The starting design was a 124-residue nanobody that had no well-defined way of sitting on its target, a Pseudomonas protein containing a CdiI immunity protein domain. Every structure and outcome described here was computed, and none was measured.

Target sequence: MNLKECNDTLCDLLKRSGYEDEADEIQALVAIVLDPGSSDSQRNEAIKNLTMRCHPKWLGDFFIDGMTYPQWTDLITHFEKLLNRQKRP

Starting nanobody: QVQLVESGGGLVQAGDSLRLACAASGITISDYAMGWFRQAPGKEREYIARITAVTGRTYYADSVKGRYTISRDNAKNTAYLQMNSLKPEDTANYYCAAKIGGRGTDREEAYAYWGQGTQVTVSS

A model of the two together, with the target as the first chain:
């Protein structure tokens, strides 16, 4: 699962669970990360924001319909790992 | 250290407009959803407005919908609340807040940082 695919899955689950505006926020940030026209600074700031959202106080505190908490946290962990692969020195 | 400092409160008459500002330091507000809450004497603090961090969507409590407008200026690191057609029942201490986590989008438990408040008093 690549970053785009993981983002699509995560955002769909958020939308189905009633968190559409949070899903749209994450989608907008991932679009910055994946856009070849983004500067290294824009990409790294978007990754920083997305990583902040991966903490238990943000995404980890959401209730996701049809998922157990371990299933949800595993997805968030995978998403964060994919984000870290996108960082530019 | 994170600080949110509200300003622009005061005494106005019914029907007047007032613009509140919330100047942030220690955070970059473009990373946060910003919200406004108010608390009248002897009442619970009430959610009134929120603006999302990236897409800029705005949400309002029914009690202020159509009269209040939340906005932000990321270059000034400042959020705003424009209040029009003010009524005596709008009299309250107004707080800005920044949301990073928590349950629900308008619950005060979701907001990590809070200002000290600015008083708005609307006389009839």
């Amino acid at each position: 699962m690549n970053l785009k695919e993981c983002n699509d899955t995560l955002c769909d689950l958020l939308k189905r669970s009633g968190y559409e505006d949070e899903a749209d926020e994450i989608q907008a940030l991932v679009a910055i990360v994946l856009d070849p026209g983004s500067s290294d600074s824009q990409r790294n700031e978007a990754i920083k924001n997305l990583t902040m959202r991966c903490h238990p106080k943000w995404l980890g505190d959401f209730f996701i319909d049809g998922m157990t908490y371990p299933q949800w946290t595993d997805l968030i962990t995978h998403f964060e790992k994919l984000l870290n692969r996108q960082k530019r020195p | 250290q994170v600080q949110l400092v509200e300003s622009g409160g005061g005494l106005v008459q019914a029907g007047d407009s007032l613009r509140l500002a919330c100047a942030a330091s220690g955070i970059t507000i473009s990373d946060y959803a910003m919200g406004w809450f108010r608390q009248a004497p002897g009442k619970e603090r009430e959610y009134i407005a929120r603006i999302t961090a990236v897409t800029g969507r705005t949400y309002y409590a029914d009690s202020v919908k159509g009269r209040y407008t939340i906005s932000r200026d990321n270059a000034k690191n400042t959020a705003y609340l424009q209040m029009n057609s003010l009524k005596p029942e709008d009299t309250a201490n107004y707080y800005c807040a920044a949301k990073i986590g928590g349950r629900g989008t308008d619950r005060e438990e979701a907001y990590a940082y809070w200002g000290q408040g600015t008083q708005v008093t609307v006389s009839s």

Residues are numbered sequentially along each chain, not by an antibody scheme. Each mutant was made from the best design up to that point, the baseline, and compared with it.

When Y32→W/T52→Y was applied, predicted binding strengthened, and the nanobody settled into a definite pose. W32, in CDR1, lay against the target's M52, while Y52, in CDR2, rested on the target's helical residues D21 and E25. The larger aromatic faces plausibly gave it something to seat itself with, although neither mutation could be credited separately. This mutant became the baseline.

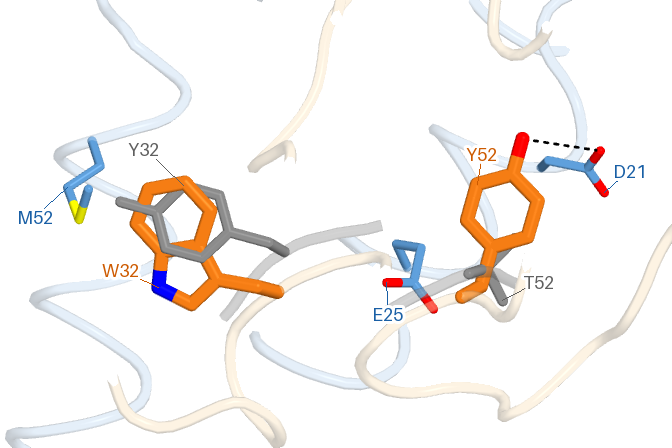
Y32→W/T52→Y near target D21, E25 and M52, with old side chains in gray, new ones in orange and target residues in blue, as in all the close-ups. Each close-up shows one of several predicted models, with close polar atoms joined by dashes; only those that persist from model to model count as bonds in the text.

Upon A53→H/T55→Y, the complex was predicted to form far less readily. Both CDR2 residues had hydrogen-bonded to target E25 through their backbones, and T55 had added a side-chain hydrogen bond and packing against target D24 and E25. The mutant had no reliable pose, perhaps because two rings could not fit where the loop hugged the helix.

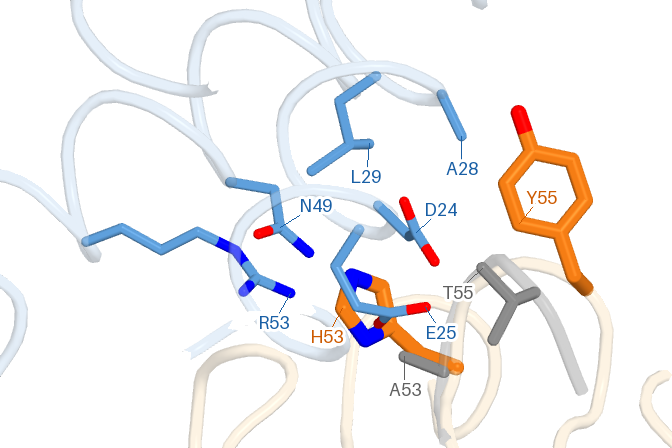
A53→H/T55→Y laid onto the baseline pose, with target D24, E25, A28, L29, N49 and R53.

Introducing D31→E/R50→E sharply decreased predicted affinity. D31, in CDR1, had made a backbone hydrogen bond to target N49 while sitting near the like charge of target E45, and R50, in CDR2, had only grazed target D21. No clear pose survived. Making the binder more negative beside these acidic residues probably introduced repulsion.

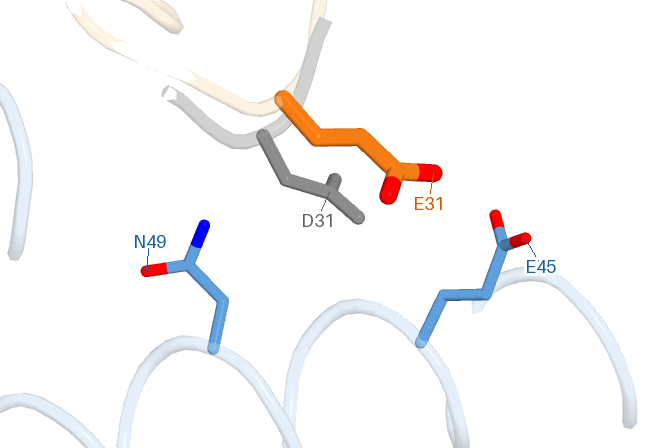
D31→E beside target E45 and N49.

The A112→V mutant was likely to bind less avidly than the baseline. This CDR3 alanine had rested against target W58, and with valine the model could no longer place the binder with confidence. A branched side chain may have been too bulky for that spot.

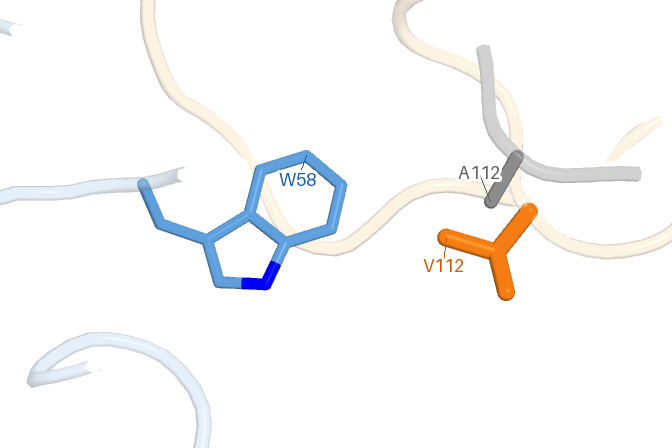
A112→V beside target W58.

The predicted effect of T55→I on target engagement was a large reduction. Isoleucine keeps threonine's branching but trades the hydroxyl for hydrocarbon, so it could not supply the side-chain hydrogen bond to target E25. The pose was lost, suggesting that this position, next to two target carboxylates, needed a small polar residue.

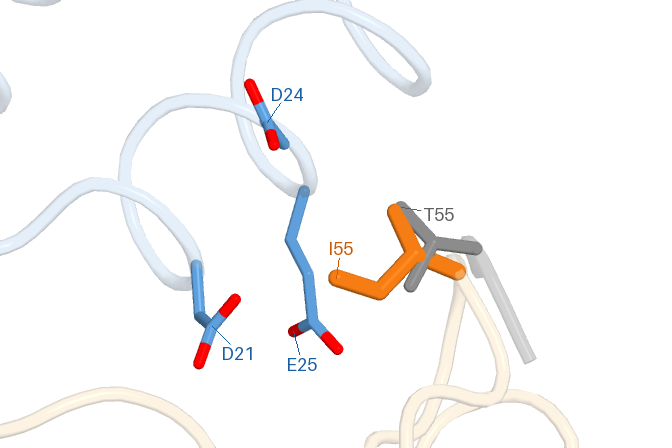
T55→I with target D21, D24 and E25.

With R50→T, contact with the target was expected to strengthen. The arginine had only brushed target D21, and the threonine made no consistent contact at all. Elsewhere, binder D31 gained packing and a side-chain hydrogen bond with target N49, while binder R103 stopped packing against target D61. The benefit appeared indirect, possibly from removing a long side chain that did little. T50 was carried into the new baseline.

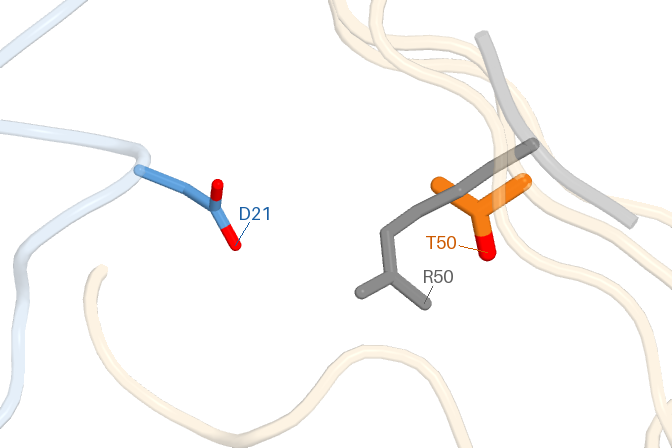
R50→T near target D21.

Upon A53→V/V54→T, the modelled complex formed much less readily. Both CDR2 backbones had hydrogen-bonded to target E25, and V54 had nestled against target E25, A28 and L29. The mutant lacked a settled pose. Valine may have crowded position 53, or threonine's hydroxyl may have suited the nonpolar patch poorly.

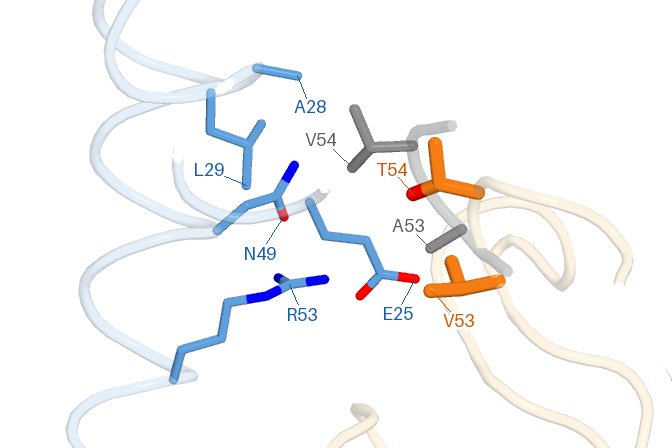
A53→V/V54→T with target E25, A28, L29, N49 and R53.

Introducing G102→S greatly lowered predicted affinity. The CDR3 glycine had lightly touched target Y19, E22 and F62, and the serine only skimmed target E22 and W58. Binder I100 and R103 picked up packing on target R53 and W58, respectively, but D31 lost its side-chain hold on target N49, and Y52 came off target E25. In this background, the serine seemed to disturb established contacts without finding a partner of its own.

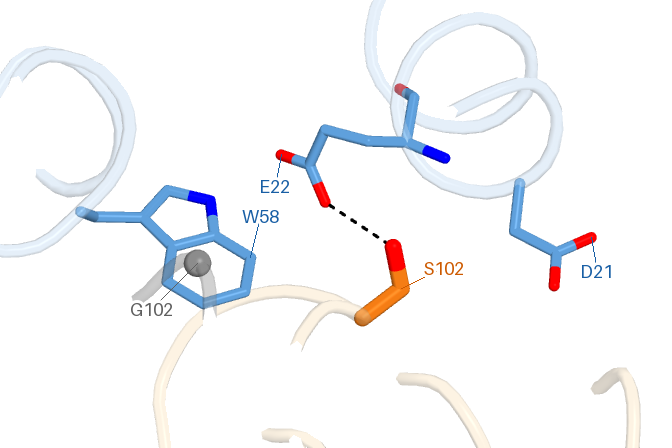
G102→S, with the baseline binder laid onto the new pose, near target D21, E22 and W58.

The V54→L/R103→T mutant was likely to bind far less avidly than the baseline. V54 had fitted against target E25, A28 and L29, and R103, in CDR3, had formed a salt bridge with target D61. No dependable pose remained. Either an oversized leucine or the missing positive charge could have been responsible.

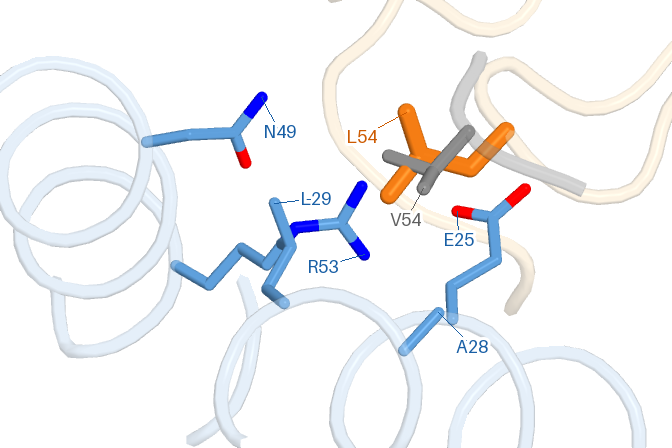
V54→L with target E25, A28, L29, N49 and R53.

G101→T reduced predicted engagement of the target. The CDR3 glycine had made only glancing contact with target E22 and F62, whereas threonine packed against target W58. That added contact did not explain the decline, but the loop may have needed glycine's backbone freedom.

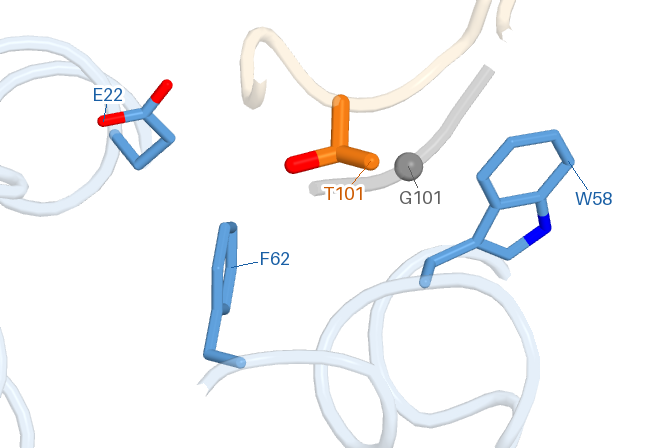
G101→T, with the baseline binder laid onto the new pose, near target E22, W58 and F62.

When S30→N/R57→L was applied, predicted binding weakened severely. S30, in CDR1, had no lasting contact with the target, but R57, in CDR2, had formed salt bridges with target D21 and D24. Leucine can pair with neither, which made it the likelier reason the pose dissolved, though it was not tested alone.

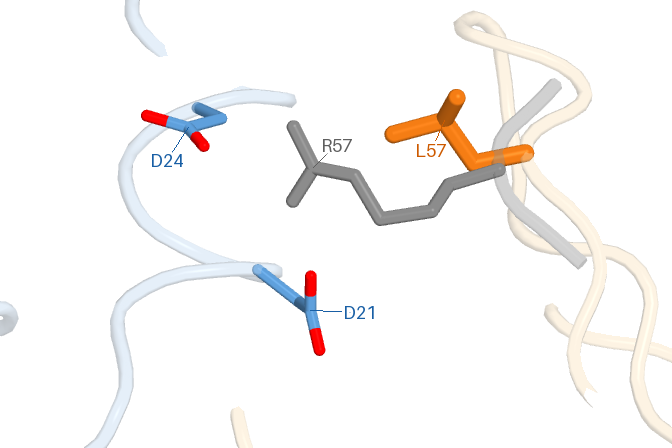
R57→L laid onto the baseline pose, with target D21 and D24.

Upon W32→Y/G102→S, the complex was predicted to form more readily. The restored tyrosine packed on target M52 and W58, as tryptophan had. S102 now lay against the target's loop residues Y19 and F62 and hydrogen-bonded to target D61, with both backbones and side chains taking part. Binder D31 gave up its side-chain hydrogen bond to target N49, and A112 left target W58.

This mutant differed from the earlier G102→S mutant only at position 32, so the serine's value depended on that residue. The smaller ring perhaps let CDR3 settle where serine could reach target D61. Both mutations entered the baseline.

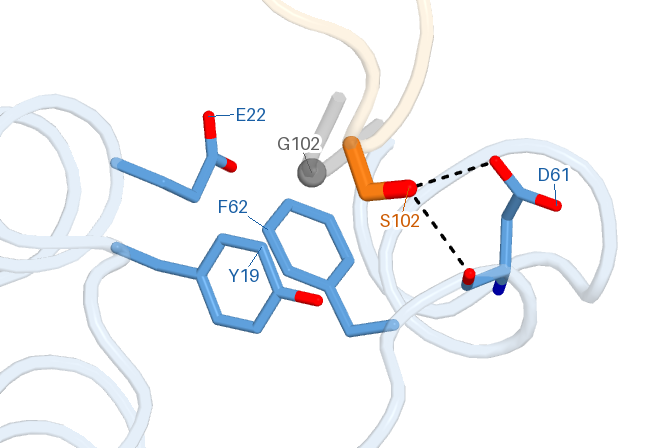
G102→S with target Y19, E22, D61 and F62.

Introducing Y32→K/Y52→R caused a steep fall in predicted affinity. Y32 had covered target M52 and W58, and Y52 had lain across target D21 and E25. With both rings replaced by flexible, charged chains, there was no convincing pose, presumably because flat packing surfaces had been lost.

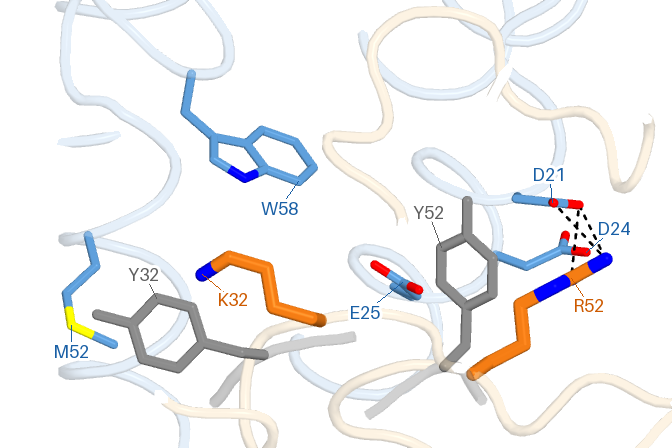
Y32→K/Y52→R with target D21, D24, E25, M52 and W58.

The Y59→F/I100→G mutant was expected to bind much less avidly than the baseline. In CDR2, phenylalanine kept the packing on target D21 but lacked the hydroxyl that had hydrogen-bonded to it. In CDR3, isoleucine had packed on target K57 and W58, whereas glycine scarcely reached W58. Binder Y52 and K99 found polar contacts with target E22, and R103 with the backbone of target S17. These apparently did not compensate, as Y32 also left target M52 and S102 lost its backbone-mediated bonds with target D61.

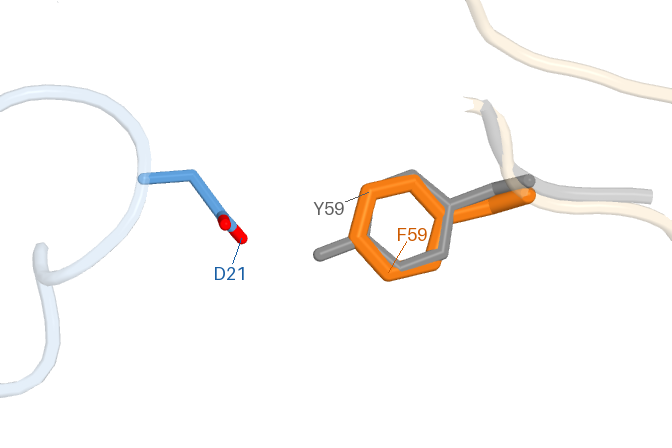
Y59→F beside target D21.

The computed effect of Y59→H/S102→W was weaker engagement. Histidine kept a hydrogen bond to target D21 but not the packing. Tryptophan exchanged serine's bonds to target D61 for one to the backbone of target R53, and reached in among target L10, L14, I26, R53, W58, F62, W72 and I76. The pose shifted: the binder gained polar contacts with target N49 and E22, but D31, Y32 and T55 lost their packing on target M52, W58 and E25, respectively. Burying the large ring seemed to come at the expense of the wider interface.

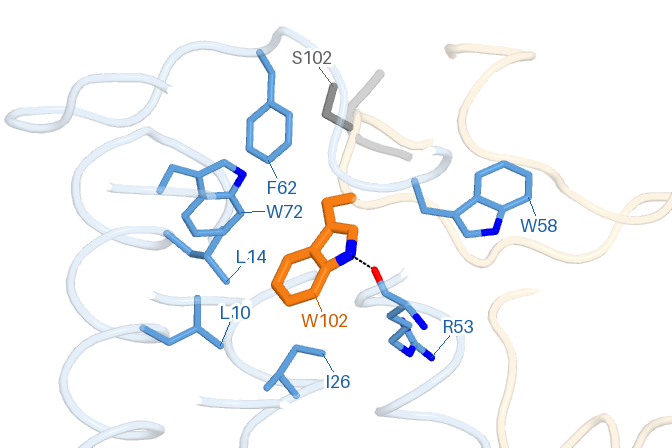
S102→W among target L10, L14, I26, R53, W58, F62 and W72.

When Y52→R was applied on its own, predicted binding weakened drastically. Arginine might seem a natural partner for target D21 and E25, on which the tyrosine had packed, yet the binder no longer found a stable placement. This mutation was thus enough to lose the pose without Y32→K, suggesting that the ring's shape mattered more here than complementary charge.

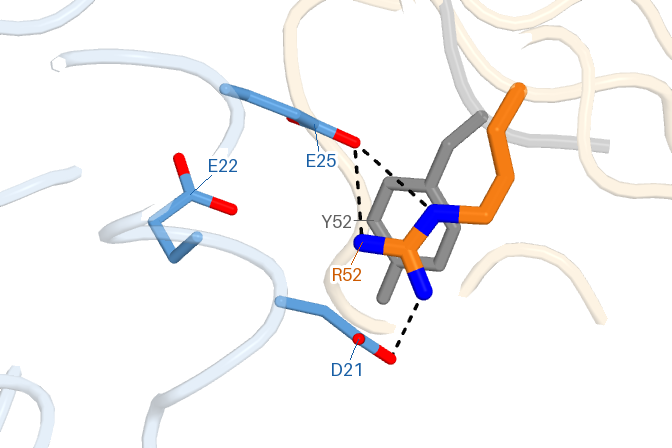
Y52→R with target D21, E22 and E25.

Upon G101→M/S102→N, the modelled complex formed far less readily. Glycine had skirted target K57, W58, D61 and F62, and methionine merely grazed K57 and D61. Asparagine kept packing on target F62 and a hydrogen bond to the backbone of target D61, but lost the other bonds to D61 and the packing on target Y19. The larger pair probably fitted this stretch of CDR3 less closely.

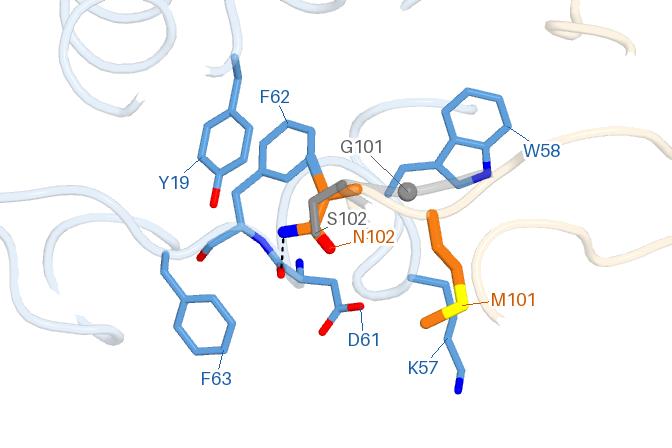
G101→M/S102→N with target Y19, K57, W58, D61, F62 and F63.

The best design overall was therefore the one produced by W32→Y/G102→S. With position 32 back to tyrosine, it differed from the start by R50→T/T52→Y/G102→S. It was predicted to bind far better than the starting nanobody, although its modelled interface was only moderately certain.

Final nanobody: QVQLVESGGGLVQAGDSLRLACAASGITISDYAMGWFRQAPGKEREYIATIYAVTGRTYYADSVKGRYTISRDNAKNTAYLQMNSLKPEDTANYYCAAKIGSRGTDREEAYAYWGQGTQVTVSS

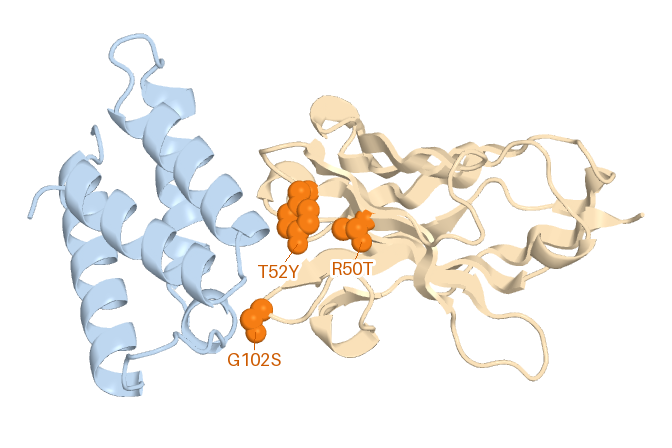
The whole final complex, with the target in pale blue, the binder in pale orange and the side chains that differ from the start as orange spheres.

Against the target's acidic helix, the predictions favored a closely fitted CDR2. That meant an aromatic ring at binder position 52 over target D21 and E25, a small alanine at 53, a compact hydrophobic valine at 54 against target A28 and L29, and threonine's hydroxyl at 55 for target E25. Binder R57 supplied positive charge for target D21 and D24, and Y59 a hydrogen bond to D21. Several of these preferences were inferred only from paired mutations. Position 50 did better with threonine than with arginine.

On the neighboring surface, the predictions favored binder D31 against target N49 and M52, tyrosine at 32 over target M52 and W58, and hydrophobic I100 against target K57 and W58. Glycine was preferred at 101, and a small polar serine at 102 to bond with target D61, provided position 32 was tyrosine rather than tryptophan. They argued against extra bulk at binder positions 53 to 55, 101 and 112, anything larger than serine at 102, added negative charge facing the acidic patch, and trading the ring at 52 for a positive charge.